# Fitting a helical minibinder to a YdhG-like domain

This site poses a problem of mixed chemistry. Exposed aromatic and aliphatic side chains lie among lysines, spread over β-strands and their neighboring loops, so a binder has to cover greasy surface while leaving charged groups with water or a partner.

The target is a YdhG-like domain-containing protein from Alphaproteobacteria: MGKTVDDYISGLPAWQASAAQALRADILATGEVVEAMKWGHPVFEAGGPVCLIKAFPKWMTFGFWRGVELKDLDARLGGDNPKMAFIKLSEGEAISAADVARLVRAGVALNREKGDPLKAK

The starting design is a 91-residue minibinder: SKKEIKKQIKEVKAAIKELKAMKKELNNPEGVKILKEMATSIVKKYLPQLSSIIALYDDSDDSPEIVDDMFNMFIDMFMEKLEELKEELKQ

Structure prediction before any mutation:
């Protein structure tokens, strides 16, 4: 039986549930992605995966499959992976709705231009 | 070919079984790092297109709790692959 994004969020501690729901709402407000549960967490797709939300014990991760190409748009994107990059959010930290929309739209545009990041070599 | 699909199903089933067995050994903190490395190698070998997502765990410590979560993600990835292969075999 598949878990929904609602099920995932309802199982989180209060601050993470609030943070995840805020991110989810801002991501979906772009009108450009479809949410799904994949590999144990929310993934948002448009011509392949664009971004994800993942709760860890002490932080939240907002990650992008083509995040390295998005680093110029938001200095919070970090990590050492050659393609993916992540924003880590501790309790009390947030990303503005405008910044979320800008990143999501750019990630969608990259998938439109270059194809599904899981099929690209 | 259906022969290649059946081979992949066998390999994926073996990977799931091995990952589940390794996950049970995470209660021994001395072996957690080795088990993480072994599981990572299995994903890179059999699911290379999905291996970039391992980076989710690059900045975390190697606590048994976090590595257990990583094992759950890997098992889910292989279970999804298994269902895809079973569906292909029916076609």
């Amino acid at each position: 039986m598949g878990k929904t994004v609602d099920d995932y969020i309802s199982g989180l501690p209060a601050w993470q549930a609030s943070a995840a729901q805020a991110l989810r709402a801002d991501i979906l407000a772009t009108g450009e992605v479809v949410e799904a549960m994949k590999w144990g967490h929310p993934v948002f797709e448009a011509g392949g995966p664009v971004c994800l939300i993942k709760a860890f014990p002490k932080w939240m991760t907002f990650g992008f499959w083509r995040g390295v190409e998005l680093k110029d748009l938001d200095a919070r994107l970090g990590g050492d992976n050659p393609k993916m990059a992540f924003i880590k959010l501790s309790e009390g930290e947030a990303i503005s709705a405008a910044d979320v929309a800008r990143l999501v739209r750019a990630g969608v545009a990259l998938n439109r231009e270059k194809g599904d990041p899981l099929k690209a070599k | 070919s259906k022969k290649e699909i059946k081979k992949q199903i066998k390999e994926v089933k073996a990977a799931i079984k091995e990952l589940k067995a390794m996950k049970k050994e995470l209660n021994n903190p001395e072996g957690v790092k080795i088990l993480k490395e072994m599981a990572t190698s299995i994903v890179k070998k059999y699911l290379p297109q999905l291996s970039s997502i391992i980076a989710l765990y690059d900045d975390s410590d190697d606590s048994p709790e976090i590595v257990d979560d990583m094992f759950n993600m890997f098992i889910d990835m292989f279970m999804e692959k298994l269902e895809e292969l079973k569906e292909e075999l029916k076609q």

All structures and outcomes here come from computer prediction, and real binding may differ. Each step is built on the best design so far and compared with it.

## The binder's loop and helix 4

The first step, D59H, leaves predicted affinity about the same. In the loop between binder helices 3 and 4, the aspartate only grazes target K88, and the histidine grazes target D80 instead. Neither is closely engaged, which probably explains why losing the negative charge matters so little. The starting design stays.

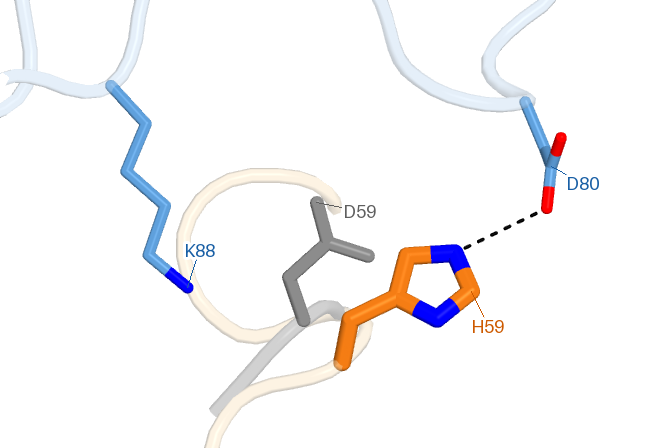
D59H near target D80 and K88, with the old side chain in gray, the new one in orange and target residues in blue. Each close-up shows one of several predicted models, with close polar atoms joined by dashes; a bond that most other predictions lack is treated as absent in the text.

D76E also scores level with the starting design and is not kept. Both acids rest against target W39 from helix 4, and the extra methylene finds no new partner.

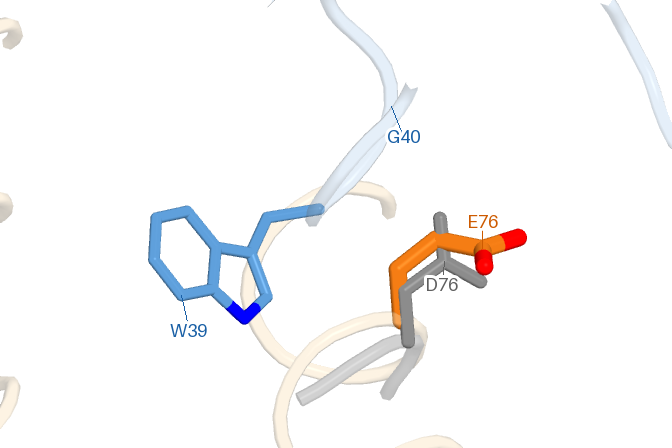
D76E beside target W39 and G40.

## Helix 3 against the strands

With L56E, predicted affinity is lower. The leucine on helix 3 lies against target K54, F56, T61 and F86, a strand surface offering aromatic rings and the hydrocarbon stem of a lysine. Glutamate keeps F86 but otherwise turns to target L52 and H41, hydrogen bonding to the histidine. Binder Y57 gains a hydrogen bond to target K54, while binder I53 loses target L52. The new polar bonds apparently cannot repay the lost nonpolar fit and the cost of taking a carboxylate out of water.

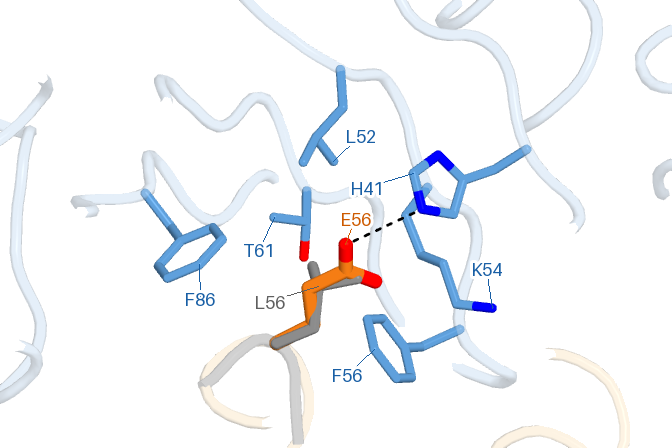
L56E among target H41, L52, K54, F56, T61 and F86.

Next door, Y57M is predicted to bind far worse. The tyrosine sits against target F56, whereas the methionine variant cannot be placed reliably on the target. Methionine is hydrophobic too, so the missing feature may be the flat, rigid ring.

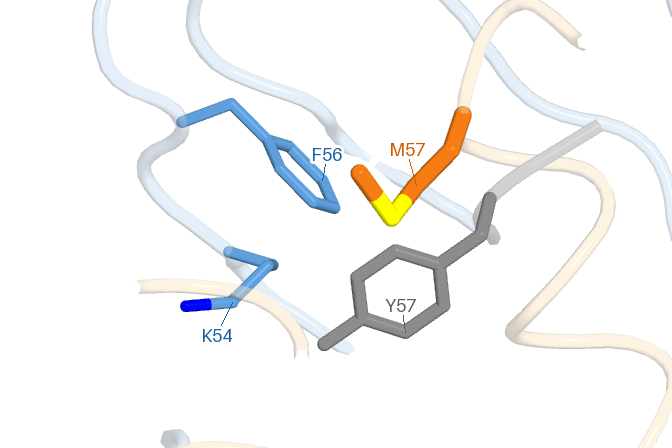
Y57M with target K54 and F56.

L56D scores far below the starting design. The leucine's fit against the target's strands gives way to an uncertain binding mode, so no new contacts can be trusted. Aspartate has leucine's branching pattern but ends in a charge, which likely makes it costly to bury between phenylalanines.

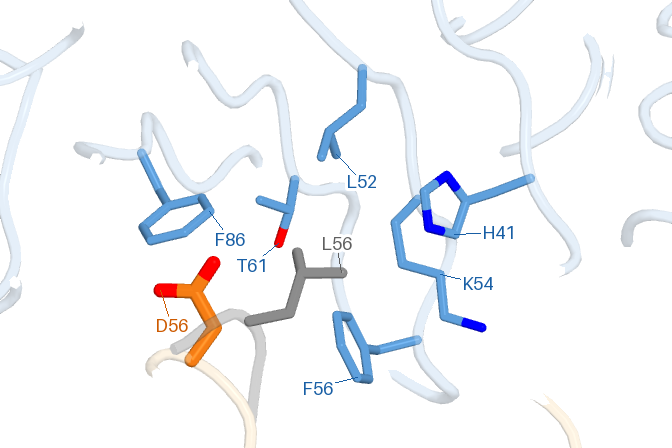
L56D laid onto the earlier design's pose, with target H41, L52, K54, F56, T61 and F86.

A55W is predicted to bind worse. The helix 3 alanine fits against target N81 and F86, and tryptophan keeps both while reaching D80. Binder S52 gains a backbone hydrogen bond to target N81, binder E80 meets target K38, and binder M73 moves from target W39 to H41. Changes that far away suggest the bulky indole shifts how the binder sits, so added contacts need not mean a better fit. None of these helix 3 edits is kept.

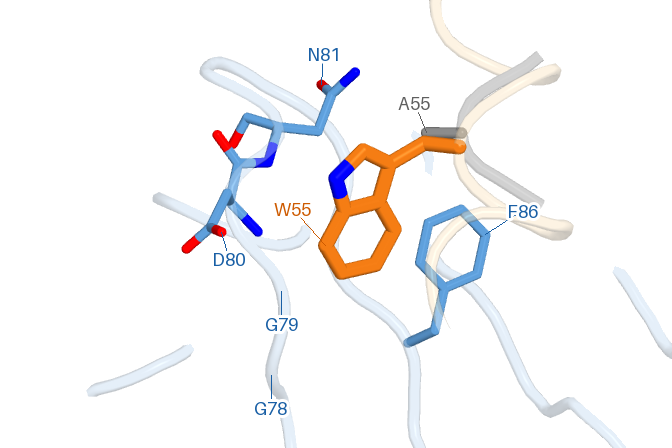
A55W near target G78, G79, D80, N81 and F86.

## The rim and the binder's outer surface

D59T makes no appreciable difference to predicted affinity and is set aside. Threonine gives up the aspartate's glancing touch on target K88 and has no stable partner, and binder S60 loses target W59. As with histidine, this design seems to depend little on position 59.

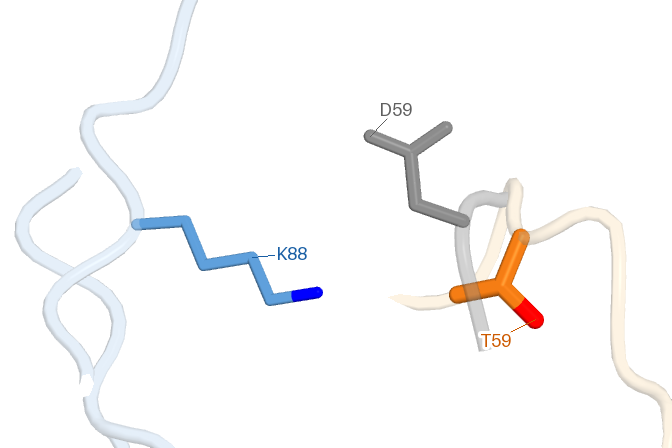
D59T near target K88.

E11K scores about even with the starting design and is not kept either. Neither side chain makes lasting contact with the target from helix 1, so the charge reversal has little to act on.

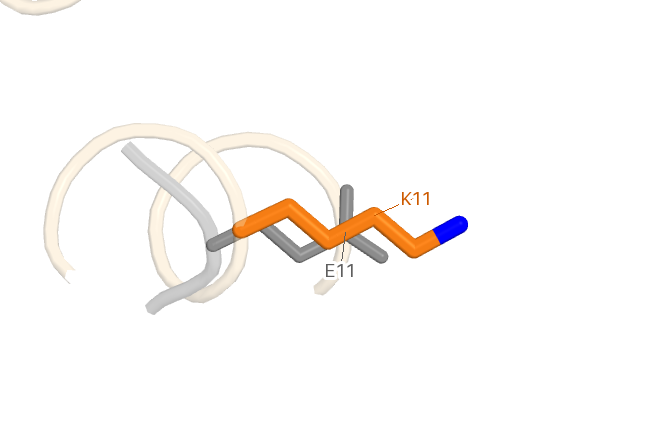
E11K, with no target residue close enough to be drawn.

## Back at the strand surface

For L56K, predicted affinity is far lower, and the edit is dropped. Where leucine nestles against target K54, F56, T61 and F86, lysine yields no dependable arrangement of the complex. A positive charge near K54 could contribute, but both acids also lose here, so the likelier common cause is a charged group replacing a compact hydrophobe.

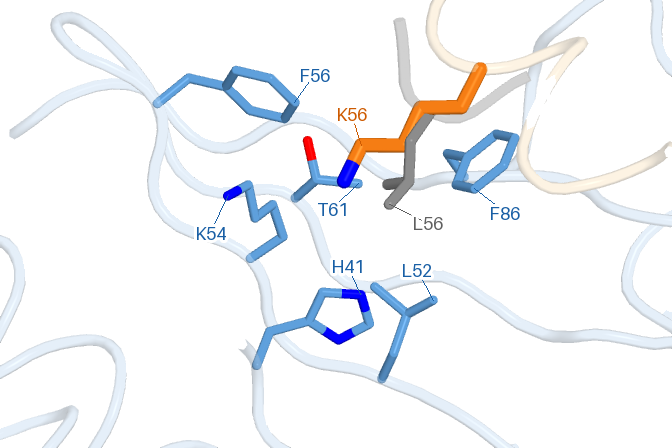
L56K laid onto the earlier design's pose, with target H41, L52, K54, F56, T61 and F86.

## The side of helix 4

M79K leaves predicted binding essentially unchanged. Neither methionine nor lysine holds a contact with the target, although neighboring binder E80 now also leans on target W39. The starting design is still the best design so far.

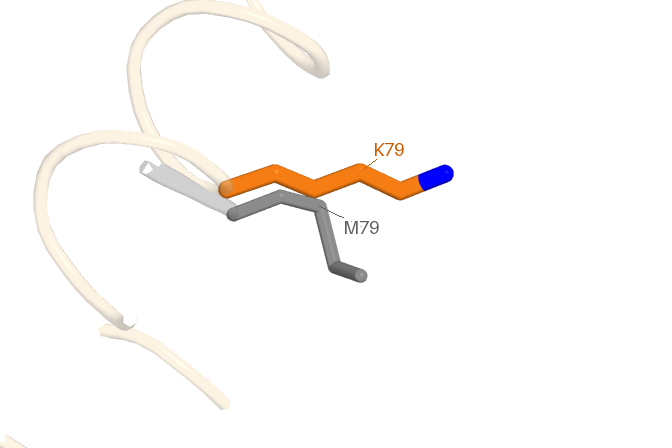
M79K, with no target residue within drawing range.

## The start of helix 3 and the target's loops

S52P is predicted to bind better and becomes the best design so far. Serine touches only target M84. Proline keeps that contact, adds target W65 and makes a backbone hydrogen bond to target N81, while binder S60 loses target W59. The nonpolar ring plausibly suits the methionine and tryptophan better than a hydroxyl does. Proline is also often tolerated near the start of a helix, where it may steady the backbone.

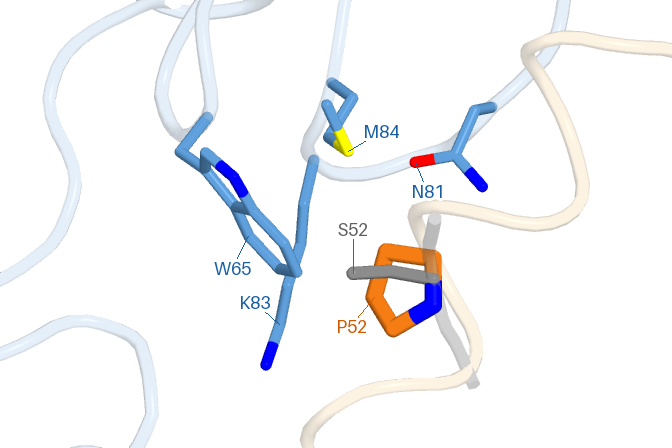
S52P with target W65, N81, K83 and M84.

Adding L50F raises predicted affinity again, and the design carrying S52P+L50F takes over. In the proline design, the leucine on helix 3 already touches target W39, W65 and L118, and phenylalanine has the same partners. The gain may come from a broader aromatic face filling the space between the tryptophans more fully. Elsewhere, binder P52 picks up target K83, binder D59 reaches target W59 and binder S60 meets target F56, while binder I53 lets go of W39.

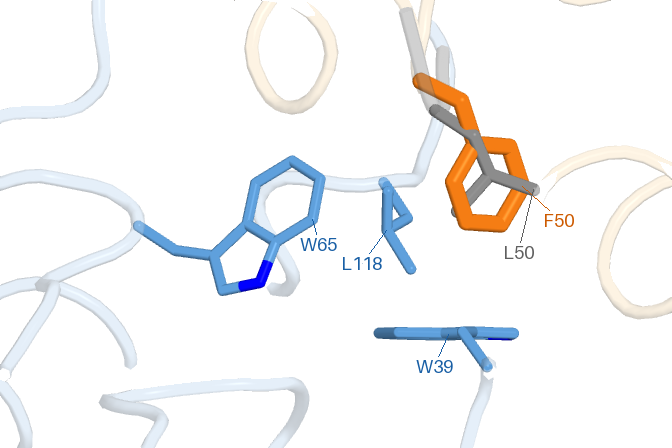
L50F among target W39, W65 and L118.

## The middle of helix 3 and the far end of helix 4

L56Q scores far below the best design so far and is discarded. The leucine still covers target K54, F56, T61 and F86, but with glutamine the binder finds no convincing placement. Glutamine is neutral, so charge cannot be the whole explanation at this position. Taken together, the variants suggest that the patch needs a nonpolar side chain.

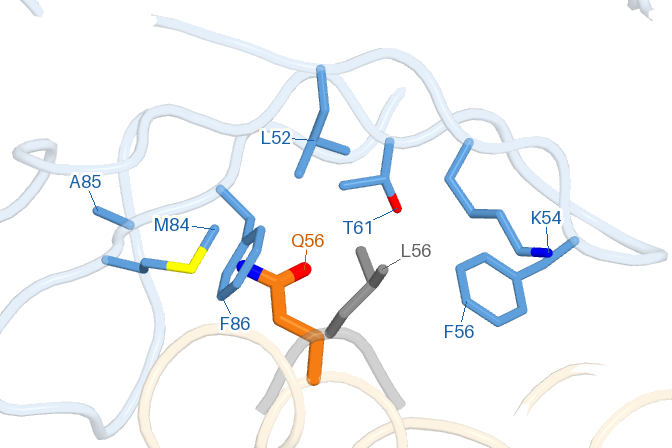
L56Q laid onto the earlier design's pose, with target L52, K54, F56, T61, M84, A85 and F86.

E84D has about the same predicted affinity as the best design so far and is not adopted. Neither acid engages the target consistently from this part of helix 4, so shortening the side chain changes little.

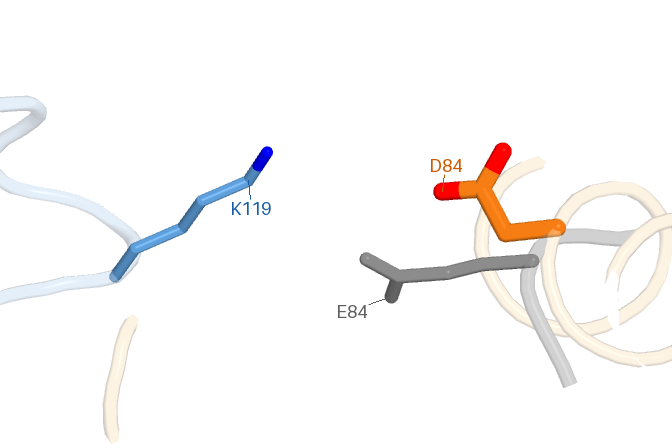
E84D with target K119.

## Around target F56 and K54

Y57L is predicted to bind far worse. The tyrosine's contact with target F56 has no trustworthy replacement, because the variant's position on the target is uncertain. Both a flexible and a branched hydrophobe have now lost here, which points to a need for the aromatic ring. The hydroxyl might matter too, since no edit tests it separately.

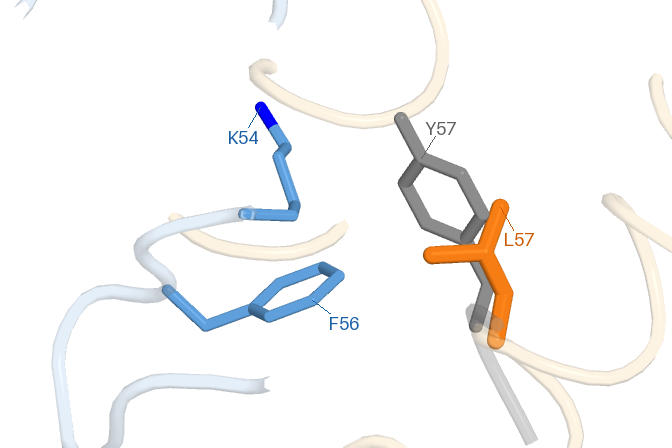
Y57L with target K54 and F56.

D69E scores on a par with the best design so far. Either acid forms a salt bridge from helix 4 to target K54, whose flexible side chain can presumably accommodate both lengths. Binder L56 gains target L52 and binder F50 loses target W65, with no clear net effect. Y57 and D69 both stay.

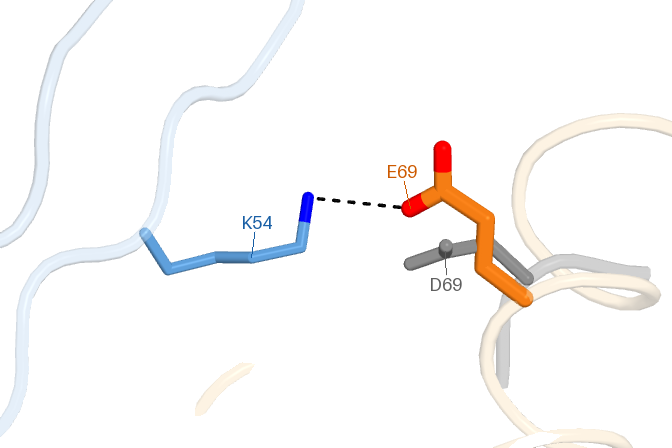
D69E beside target K54.

## Around target W39, W65 and L118

With M77D, predicted affinity is far lower. Methionine lies against target W39 from helix 4, while the short, charged aspartate hardly reaches it. Binder Q49 and F50 both lose target L118, and F50 loses W65. Gains elsewhere (binder L56 on target L52, E65 on P57 and I66 on W59) do not compensate. The methionine probably supports the whole nonpolar cluster around W39, and it is retained.

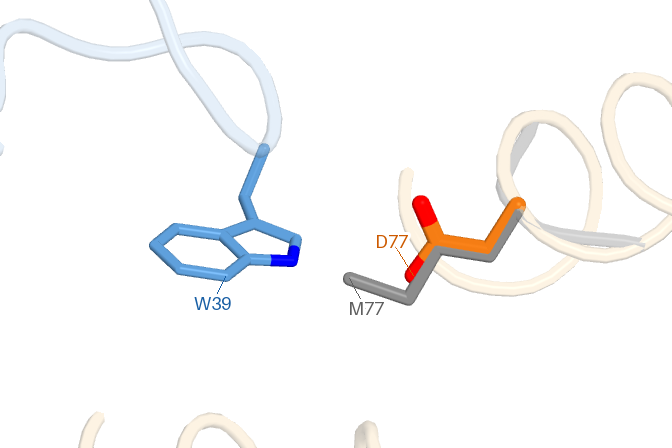
M77D beside target W39, with the old binder laid onto the new pose.

I53Y scores far below the best design so far and is dropped. Isoleucine on helix 3 touches target W65 and M84. Tyrosine keeps those, adds W39, H41 and L52, and hydrogen bonds to H41. Binder Y57 also gains target K54, while binder F50 loses W65. These contacts alone do not explain so large a drop, though crowding by the bigger ring or burial of its hydroxyl could.

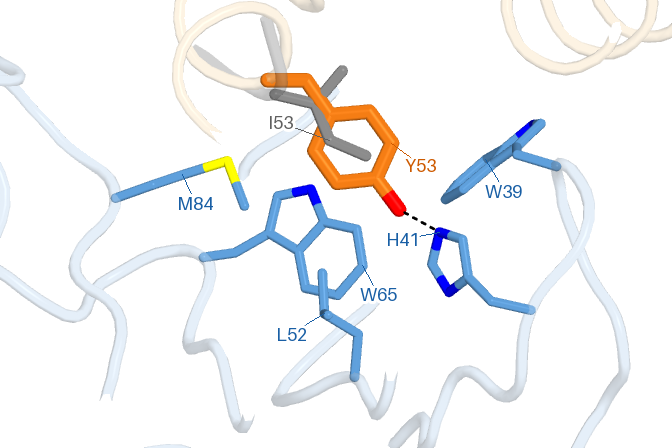
I53Y among target W39, H41, L52, W65 and M84.

Q49L is predicted to bind about as well as the best design so far and is not carried forward. Glutamine on helix 3 touches target L118, and leucine adds K119 while binder F50 loses target W65. Extra hydrophobicity seems to buy little at this edge of the site.

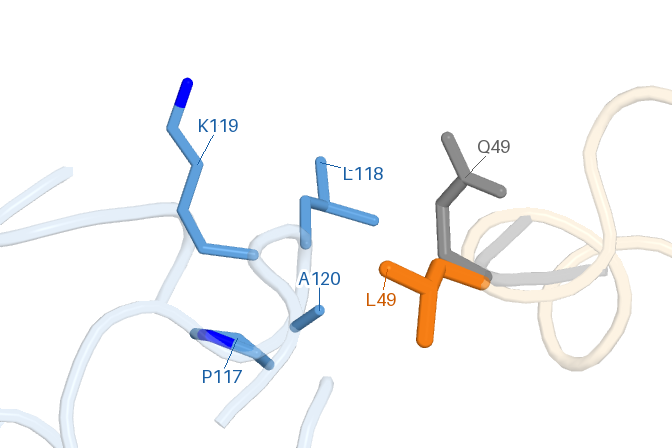
Q49L near target P117, L118, K119 and A120.

## What this target wants from a binder

The overall best design carries S52P+L50F. It has a confidently modelled interface and is predicted to bind far better than the starting design.

Its sequence is: SKKEIKKQIKEVKAAIKELKAMKKELNNPEGVKILKEMATSIVKKYLPQFSPIIALYDDSDDSPEIVDDMFNMFIDMFMEKLEELKEELKQ

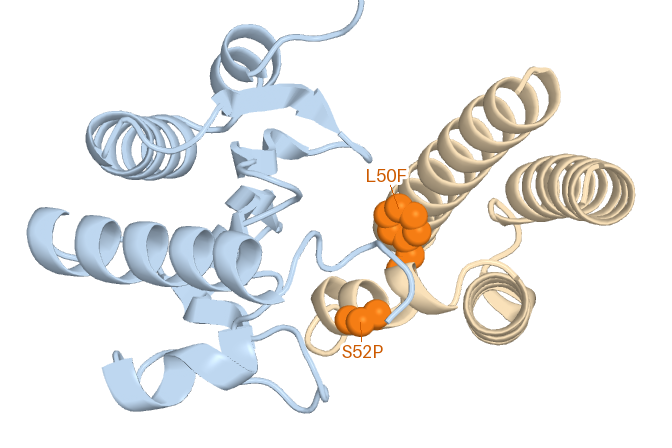
The final complex, with the target in pale blue, the binder in pale orange and the side chains that differ from the start as orange spheres.

The predictions favor a closely fitted, largely nonpolar face on binder helix 3. That means phenylalanine at 50 against target W39, W65 and L118, proline at 52 by W65 and M84, leucine at 56 on the strand surface, and tyrosine at 57 against F56. Isoleucine at 53 and alanine at 55 are preferred to the large aromatics tried there.

On binder helix 4, the predictions favor methionine at 77 against target W39 and accept either acid at 69 opposite K54. The final model also pairs binder D59 with target K88 and binder E80 with target K38, though position 59 tolerates edits in the starting design and position 80 is untested. The edits at binder positions 11, 49, 76, 79 and 84 make little difference.

The models argue against polar or charged side chains at 56, a short acid at 77, aliphatic replacements at 57, and bulky rings at 53 or 55, even when those rings add contacts.